# A nanobody against phosphoribosyl-AMP cyclohydrolase

The target is phosphoribosyl-AMP cyclohydrolase.

Target sequence: MNTEPTWMAEVVFDENGLIPAIAQDAETGQILMVAWMSREALAETAATGRAVYWSRSRQRLWRKGEESGHAQDVHELRLDCDGDVILLKVHQNGGIACHTGRASCFYRRLEGTASQAEWITIDPVLKDPELIYK

Starting nanobody, numbered sequentially along the chain: QVQLQESGGGLVQSGGSLRLSCAASRNTYRIIAAGWYRQAPGNQRELVASIRSDGGTKYVDSVKGRFTISRDIAENTVYLQMNSLNPEDTAVYYCKGLVKAGGVFRFYWGKGTQVTVSS

A model of the two together, with the target as the first chain:
């Protein structure tokens, strides 16, 4: 069938050859972001211990933060019960995982009444996005 | 606790060679994949080379053609052969490996080994 390692064979990629990946701060437990990994991205992450994703918009490997110094150092990889989601326990160098300049991409909370709910921004911008993405 | 251990560092003249080794502290801990990193004073720790579980390798541009990463599965050891060394290669070199122990896969850092290249 194939010659890949046993651990990789247990991973279930979707029809596009991708798997969702959750990055979680290894110390605080904060969920930082969700991205996608190809088989190649996962293999490189396992080899280097630095998070590598697949950019769906650019159709290429995304070595998050390697050039900026904001790389994610992986402490642990976990696979969900169905084998179709990866959890990366990481240290986010620089403390900014989100392109908005926030620590986490999950910075909006649903607030209000059942009839008048809104997504409210609840986390601060910690670094000016214009300074990150020149 | 499980540790990866580097060896083979030292002082070498410019143009010389060194071979670094990375091994697990216990023979029951299998190194599945690994990367070599280096850190010079005042700099961030940077990836130098990596080897995948299937044997595929990658290198950063600054070391291509001079450094070779390899893995001896039987000896459970990862190597970094460094040729044509220059003073800019001076750094502490770290192994980071994906290690299998009893069905569990985790990353471990080595303690680092100093490489000093004199002019």
């Amino acid at each position: 069938m194939n010659t890949e390692p046993t651990w990789m064979a247990e991973v279930v990629f979707d029809e596009n050859g991708l798997i969702p990946a959750i990055a979680q701060d290894a110390e605080t437990g904060q969920i930082l972001m969700v991205a996608w990994m190809s088989r190649e991205a996962l293999a490189e992450t396992a080899a280097t211990g630095r998070a590598v994703y697949w950019s769906r918009s650019r159709q290429r490997l995304w070595r998050k933060g390697e050039e900026s110094g904001h790389a994610q150092d992986v402490h642990e990889l976990r696979l969900d019960c169905d084998g179709d989601v990866i959890l990366l326990k990481v240290h986010q160098n620089g403390g900014i995982a989100c392109h908005t300049g926030r620590a986490s991409c999950f910075y909006r909370r649903l607030e209000g009444t059942a009839s008048q709910a809104e997504w409210i921004t609840i986390d601060p911008v910690l670094k000016d996005p214009e300074l990150i993405y020149k | 606790q499980v540790q990866l251990q580097e060896s083979g560092g030292g002082l070498v003249q410019s143009g010389g060679s060194l071979r670094l080794s990375c091994a697990a502290s216990r023979n029951t801990y299998r190194i599945i994949a690994a990367g070599w990193y280096r850190q010079a004073p005042g700099n961030q720790r940077e990836l130098v080379a990596s080897i995948r579980s299937d044997g595929g390798t990658k290198y950063v541009d600054s070391v291509k053609g001079r450094f070779t990463i390899s893995r001896d599965i039987a000896e459970n050891t990862v190597y970094l052969q460094m040729n044509s060394l220059n003073p800019e290669d001076t750094a502490v070199y770290y192994c980071k490996g994906l290690v299998k122990a009893g069905g569990v896969f985790r990353f471990y850092w080595g303690k680092g080994t100093q490489v000093t290249v004199s002019s």

The structures and binding effects described here may be plausible, but all are computed and none is measured.

## CDR2 and the target's amino terminus

Step 1 puts phenylalanine in place of the binder's Arg52 and leucine in place of Ser53. The variant's affinity is estimated to be far lower than that of the parent sequence, the best design so far. In the parent, Arg52 lies against the target's helical Ala43 and Ala47, and Ser53 against its Pro5. The variant cannot be placed reliably on the target. Two hydrophobic side chains may suit this edge poorly, though either substitution could be responsible.

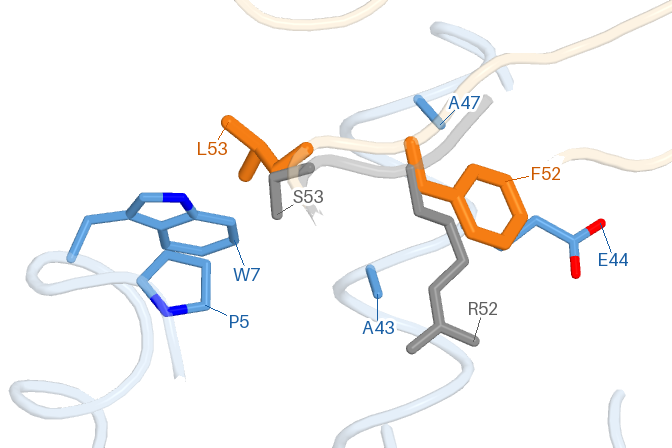
Phenylalanine in place of Arg52 and leucine in place of Ser53 near the target's Pro5, Ala43 and Ala47, with old side chains gray, new ones orange and target residues blue. The close-ups each come from a single predicted structure, whose polar contacts are dashed; only those that persist from model to model count as bonds in the text.

In step 2, the binder is altered by glutamate in place of Asp54 and tyrosine in place of Phe105. Its predicted grip is tightened, and the variant becomes the parent sequence. Asp54 has no steady partner, whereas the longer glutamate just reaches the target's Thr3. In CDR3, Phe105 grazes the target's Leu77, and the more polar tyrosine grazes Glu76 instead. Such faint contacts do not clearly explain the gain.

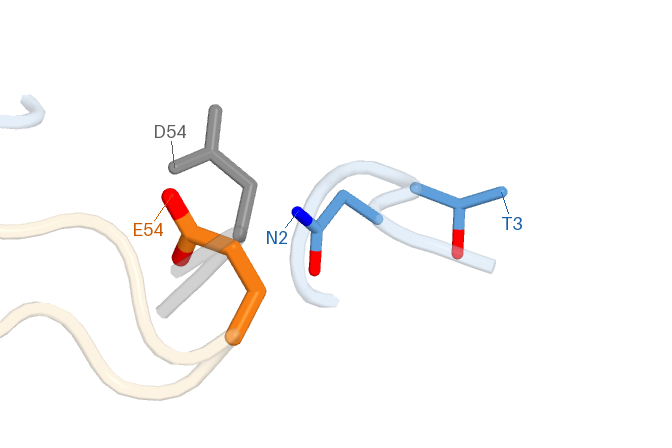
Glutamate in place of Asp54, beside the target's Asn2 and Thr3.

## CDR3 between helix and strand

Step 3 introduces isoleucine in place of Phe107. Against the parent sequence, the variant loses heavily on predicted affinity. The binder's Phe107 spans the target's helical Ala46, the loop residue Gly49, and Val74, His75 and Leu77 on a strand, while its backbone hydrogen-bonds to that of His75. With isoleucine, no dependable binding arrangement emerges. Hydrophobicity alone appears insufficient, perhaps because a branched side chain cannot cover the same surface as a flat ring.

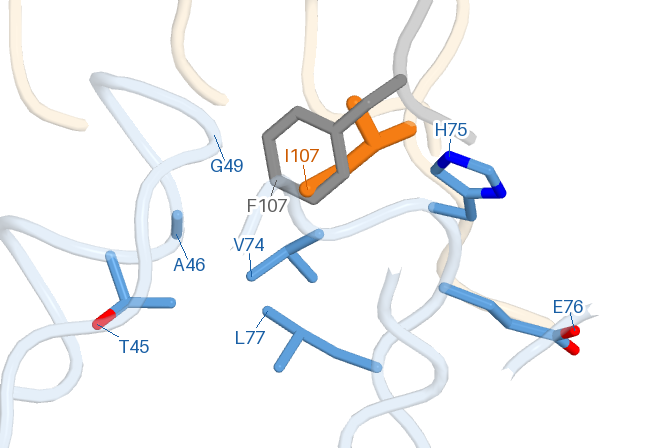
Isoleucine in place of Phe107, among the target's Ala46, Gly49, Val74, His75 and Leu77.

Step 4 combines valine in place of Gly35 with asparagine in place of Phe107. The estimated affinity falls far below the parent's, and the variant's position on the target is uncertain. The binder's Gly35, in CDR1, lightly touches the target's Ala47, so valine may crowd the helix. Asparagine meanwhile offers a small polar amide to the patch that the ring covers. This step cannot separate the two effects.

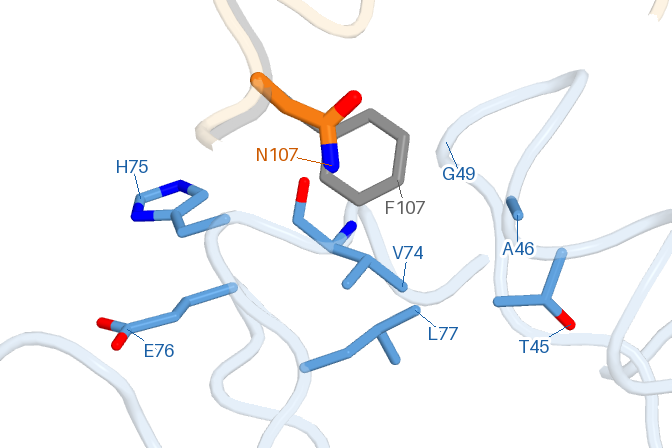
Asparagine in place of Phe107, laid onto the parent's pose near the target's Ala46, Val74 and His75.

In step 5, the binder takes methionine in place of Leu98. Its modelled grip is tightened, and the substitution is carried forward. Leu98 only brushes the target's Ala46, while methionine brushes both Ala46 and Trp7. The binder's framework residue Trp109 also comes to rest against the target's Asp73. A longer, flexible side chain may let CDR3 settle more closely.

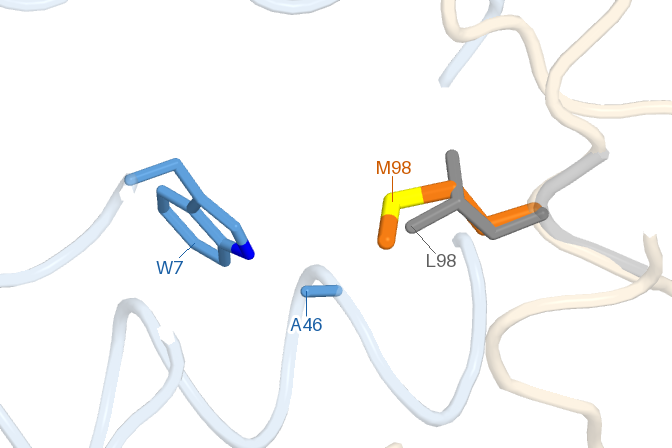
Methionine in place of Leu98, with the target's Trp7 and Ala46.

Step 6 makes a single substitution, asparagine in place of Phe107. The variant loses to the parent by a wide margin in predicted affinity. Where the ring packs between the target's helix and strand, asparagine yields no credible complex. This substitution is thus damaging without the valine of step 4, probably because it leaves much of the nonpolar patch uncovered.

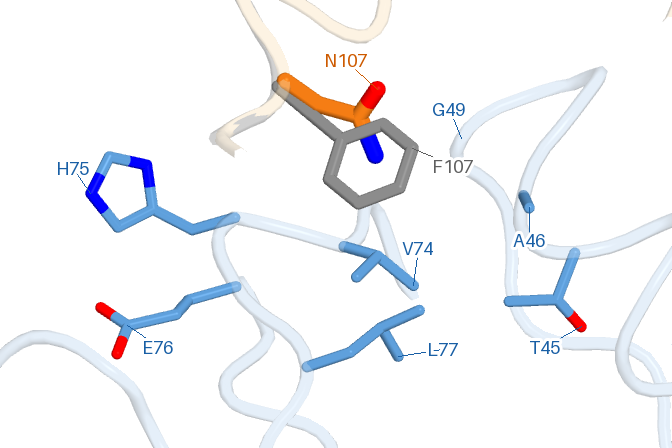
Asparagine in place of Phe107, overlaid on the parent's pose with the target's Gly49, Val74, His75 and Leu77.

## The rim of the interface

Step 7 puts aspartate in place of Gly102. Affinity is estimated to be close to that of the parent sequence, which is retained. Neither residue at this CDR3 position touches the target consistently, although the binder's Met98 now packs against the target's Ala46. The added charge probably faces solvent, where it matters little.

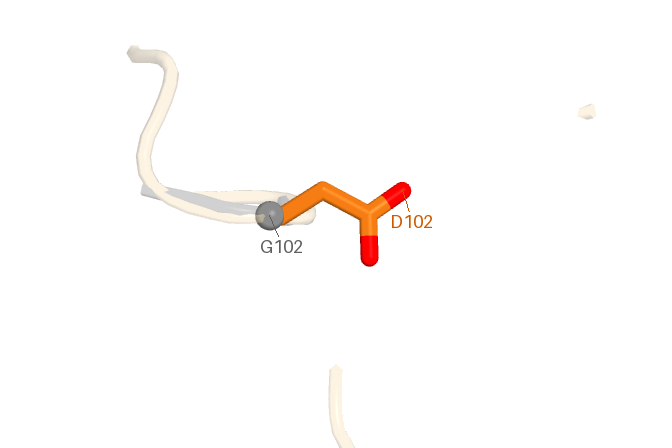
Aspartate in place of Gly102, with no target residue near enough to be drawn.

In step 8, the binder receives aspartate in place of Tyr29 and tryptophan in place of Tyr108. Its computed grip is strengthened, and both substitutions enter the parent sequence. Position 29, in CDR1, has no steady target contact before or after. Tyr108 only skims the target's His75, whereas the larger tryptophan packs against it, and the backbone of the binder's Phe107 gains a further hydrogen bond to that histidine. The broader ring is a plausible source of the gain, but a contribution from Asp29 cannot be excluded.

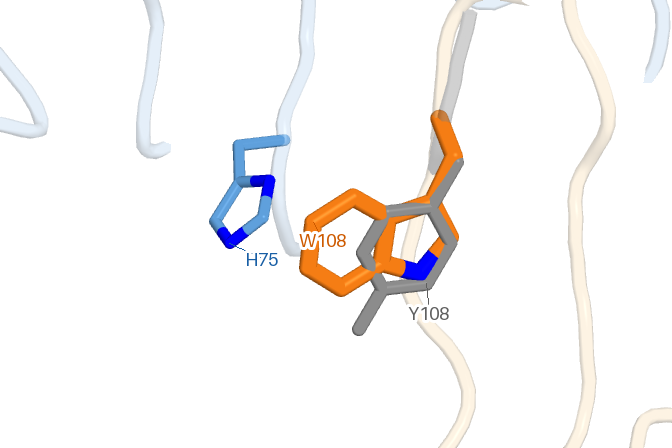
Tryptophan in place of Tyr108, beside the target's His75.

Step 9 restores aspartate in place of Glu54 and phenylalanine in place of Tyr105. Against the parent, this variant loses on predicted affinity. Glu54 lightly touches the target's Asn2 and Thr3, contacts that the shorter aspartate does not keep, while either ring at 105 grazes the target's Glu76. The backbone hydrogen bond between the binder's Gly35 and the target's Ala47 also disappears. The result agrees with step 2, again without showing which substitution matters.

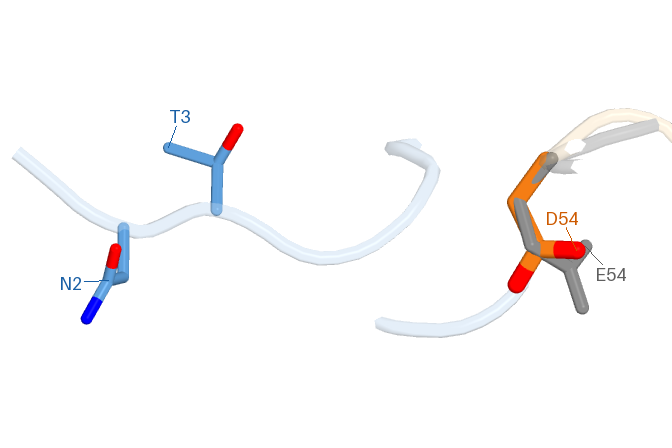
Aspartate in place of Glu54, near the target's Asn2 and Thr3.

## Backbone contacts and charged side chains

Step 10 pairs arginine in place of Gly35 with leucine in place of Lys58. The estimated affinity is much lower than the parent's, and no binding position is well supported. In the parent, Gly35 approaches the target's Ala47 closely enough for a backbone hydrogen bond, which may leave little room for arginine. Lys58, in CDR2, forms salt bridges with the target's Glu40 and Glu44, although it also sits near the target's like-charged Arg63. Leucine would remove that repulsion, but the attraction too.

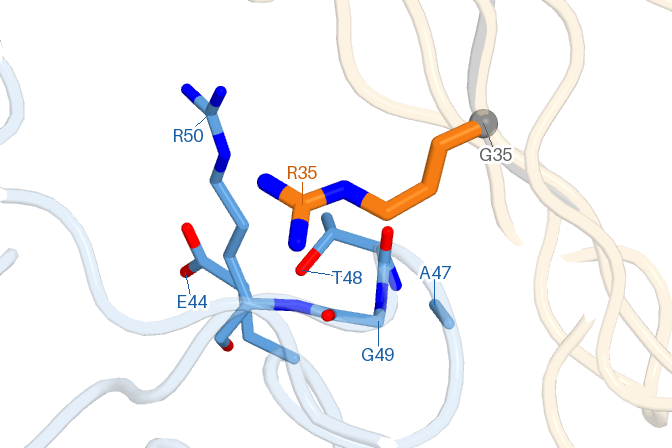
Arginine in place of Gly35, laid onto the parent's pose by the target's Ala47, Thr48 and Gly49.

In step 11, the binder is given isoleucine in place of Lys96 and serine in place of Phe107. Its predicted grip is greatly loosened, with no trustworthy model of the complex. Lys96, at the base of CDR3, packs against the target's Gly49 and hydrogen-bonds to the backbone of both Gly49 and Val74. Isoleucine has no side-chain donor for these bonds, and serine has little of the ring's surface. Either change might suffice.

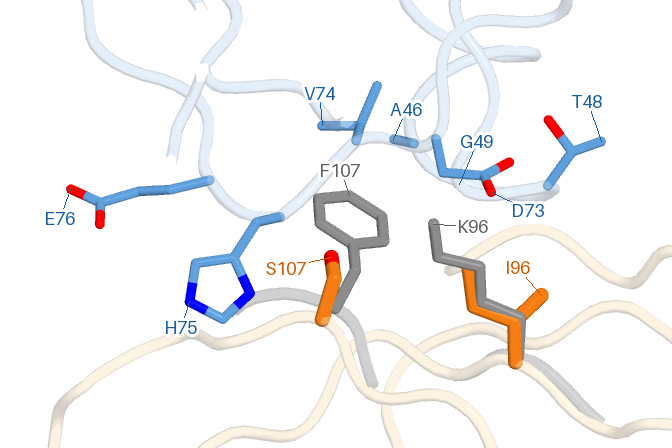
Isoleucine in place of Lys96 and serine in place of Phe107, overlaid on the parent's pose near the target's Gly49, Val74 and His75.

Step 12 introduces glutamine in place of Arg106. The variant loses to the parent sequence on modelled affinity. The binder's Arg106 lies against the target's His75 and forms a salt bridge with Glu76. Glutamine keeps the packing but offers Glu76 only a neutral hydrogen bond. Since both partners are retained, the positive charge itself seems to be valuable.

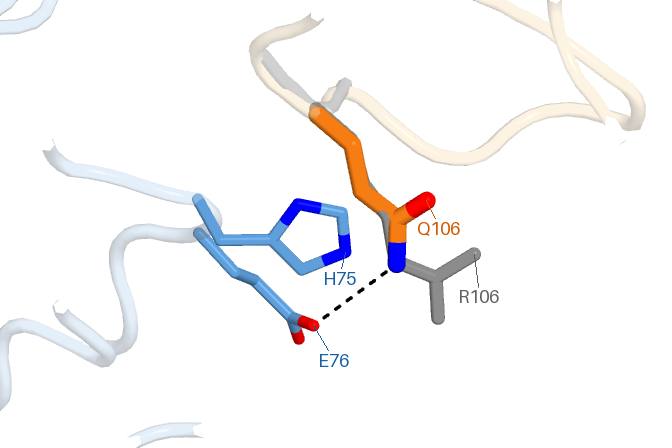
Glutamine in place of Arg106, with the target's His75 and Glu76.

Step 13 puts aspartate in place of Glu54 and tyrosine in place of Trp108. Affinity is estimated to be lower than the parent's. Aspartate again gives up the faint contacts with the target's Asn2 and Thr3, and tyrosine merely skims the His75 against which tryptophan packs. Both side chains are smaller, so lost reach may explain the result, though their shares are unknown.

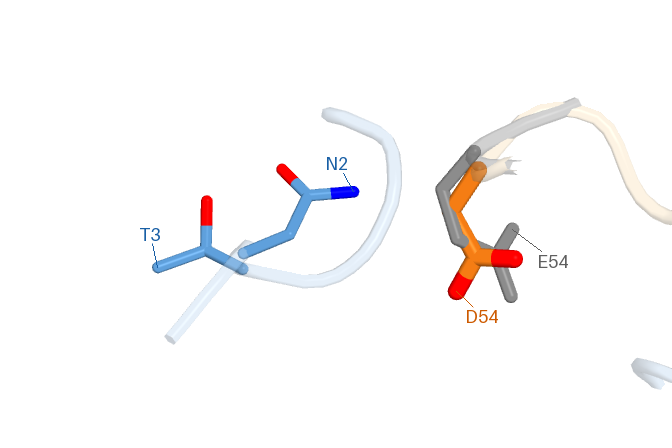
Aspartate in place of Glu54, shown with the target's Asn2 and Thr3.

In step 14, the binder is altered by glycine in place of Lys96. Its computed grip is loosened drastically, and its placement becomes unreliable. The lysine's amino group links the backbone of the target's Gly49 to that of Val74, bridging loop and strand. Glycine can provide neither this bridge nor the packing against Gly49, and may also make CDR3 more flexible. Here the loss can be assigned to position 96 alone.

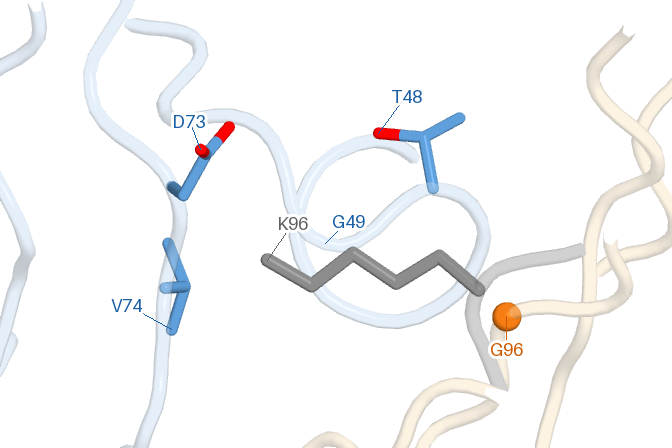
Glycine in place of Lys96, near the target's Gly49 and Val74.

## Side-chain shape along the helix and strand

Step 15 introduces methionine in place of Phe107. Against the parent, the variant loses badly on predicted affinity and has no convincing bound structure. Methionine is hydrophobic and similar in length, but lacks the ring's rigid face. That face may be what fits among the target's Ala46, Gly49, Val74 and Leu77 and steadies the binder's backbone against His75.

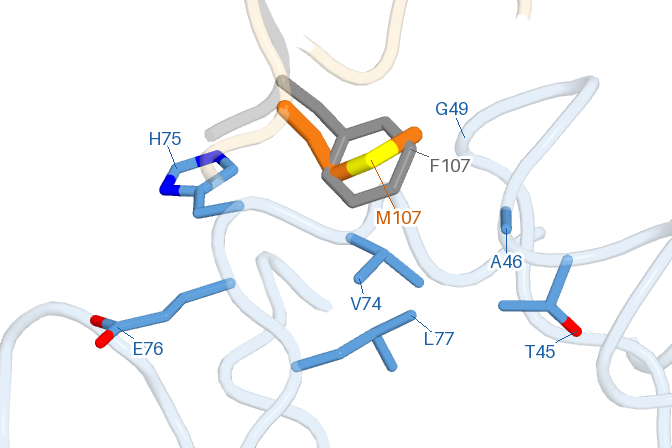
Methionine in place of Phe107, among the target's Ala46, Gly49, Val74, His75 and Leu77.

Step 16 combines tyrosine in place of Ala34 with leucine in place of Phe107. The estimated affinity is far below the parent's, and the mode of binding is unresolved. The binder's Ala34 just touches the target's Ala47, and a bulky tyrosine could disturb this region or the nanobody's own fold. Leucine removes the ring between helix and strand. The result fits the earlier substitutions at 107, but does not isolate leucine.

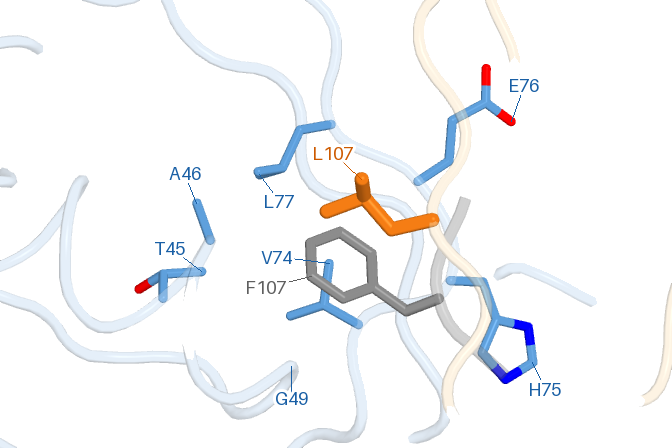
Leucine in place of Phe107, with the target's Ala46, Val74, His75 and Leu77.

In step 17, the binder takes glutamate in place of Gly35 and methionine in place of Arg106. Its predicted grip is severely weakened, and it finds no reliable seat on the target. Glutamate adds bulk and charge where Gly35 bonds to the backbone of the target's Ala47. Methionine might still pack against the target's His75, but cannot reproduce the salt bridge to Glu76. Both changes may contribute.

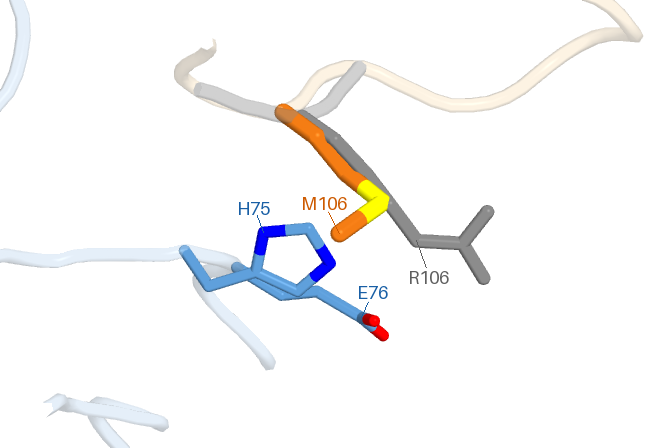
Methionine in place of Arg106, laid onto the parent's pose beside the target's His75 and Glu76.

Step 18 puts valine in place of Gly35 and alanine in place of Ser50. The variant loses greatly to the parent on computed affinity, with no dependable structure for the complex. Both binder residues meet the target's Ala47, Gly35 through a backbone hydrogen bond and Ser50, in CDR2, through packing. Alanine removes only a hydroxyl, so crowding by valine seems the likelier cause, although this remains an inference.

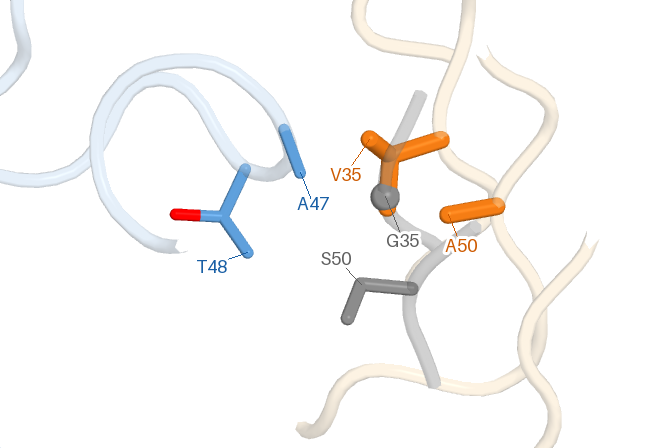
Valine in place of Gly35 and alanine in place of Ser50, by the target's Ala47 and Thr48.

## What the target asks of a binder

The best design is the parent sequence established in step 8, carrying Asp29, Glu54, Met98, Tyr105 and Trp108. Its interface is modelled with confidence, and it is predicted to bind far better than the starting nanobody.

Final sequence: QVQLQESGGGLVQSGGSLRLSCAASRNTDRIIAAGWYRQAPGNQRELVASIRSEGGTKYVDSVKGRFTISRDIAENTVYLQMNSLNPEDTAVYYCKGMVKAGGVYRFWWGKGTQVTVSS

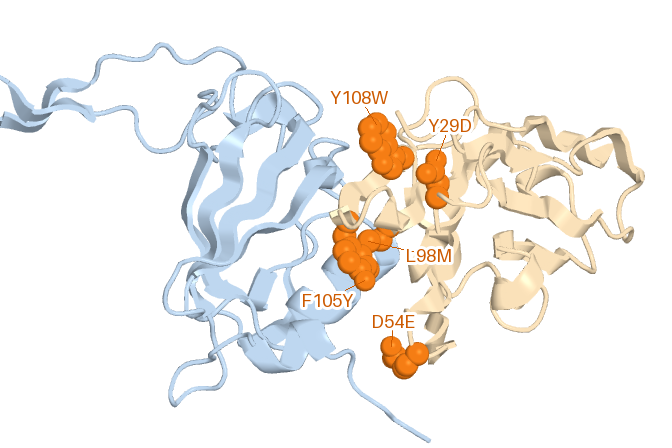
The whole final complex, with the target pale blue, the binder pale orange and side chains that differ from the start as orange spheres.

The predictions favor a binder that spans the target's helix around Ala47 and its strand around His75. Phe107 supplies a flat aromatic ring between them, and Lys96 a long hydrogen-bond donor for the backbone of the target's Gly49 and Val74. Arg106 supplies a positive charge opposite the target's Glu76. Lys58 does the same opposite Glu40 and Glu44, though it is never changed alone. The binder's framework residues Tyr37, Gln44, Arg45 and Leu47 add contacts with the target's Thr48, Arg50 and Gly69, and are not varied.

The predicted gains come at the rim, from side chains with more reach. Methionine is favored at 98 on its own, while Glu54 with Tyr105 and Trp108 with Asp29 are supported as pairs.

The predictions argue against aliphatic or small polar residues at 107, against stripping the side chain from 96, against neutralizing 106, and against making 52 and 53 hydrophobic together. They also favor keeping glycine at 35, close against the target's helix: every larger residue there accompanies a large predicted loss, though always alongside a second substitution.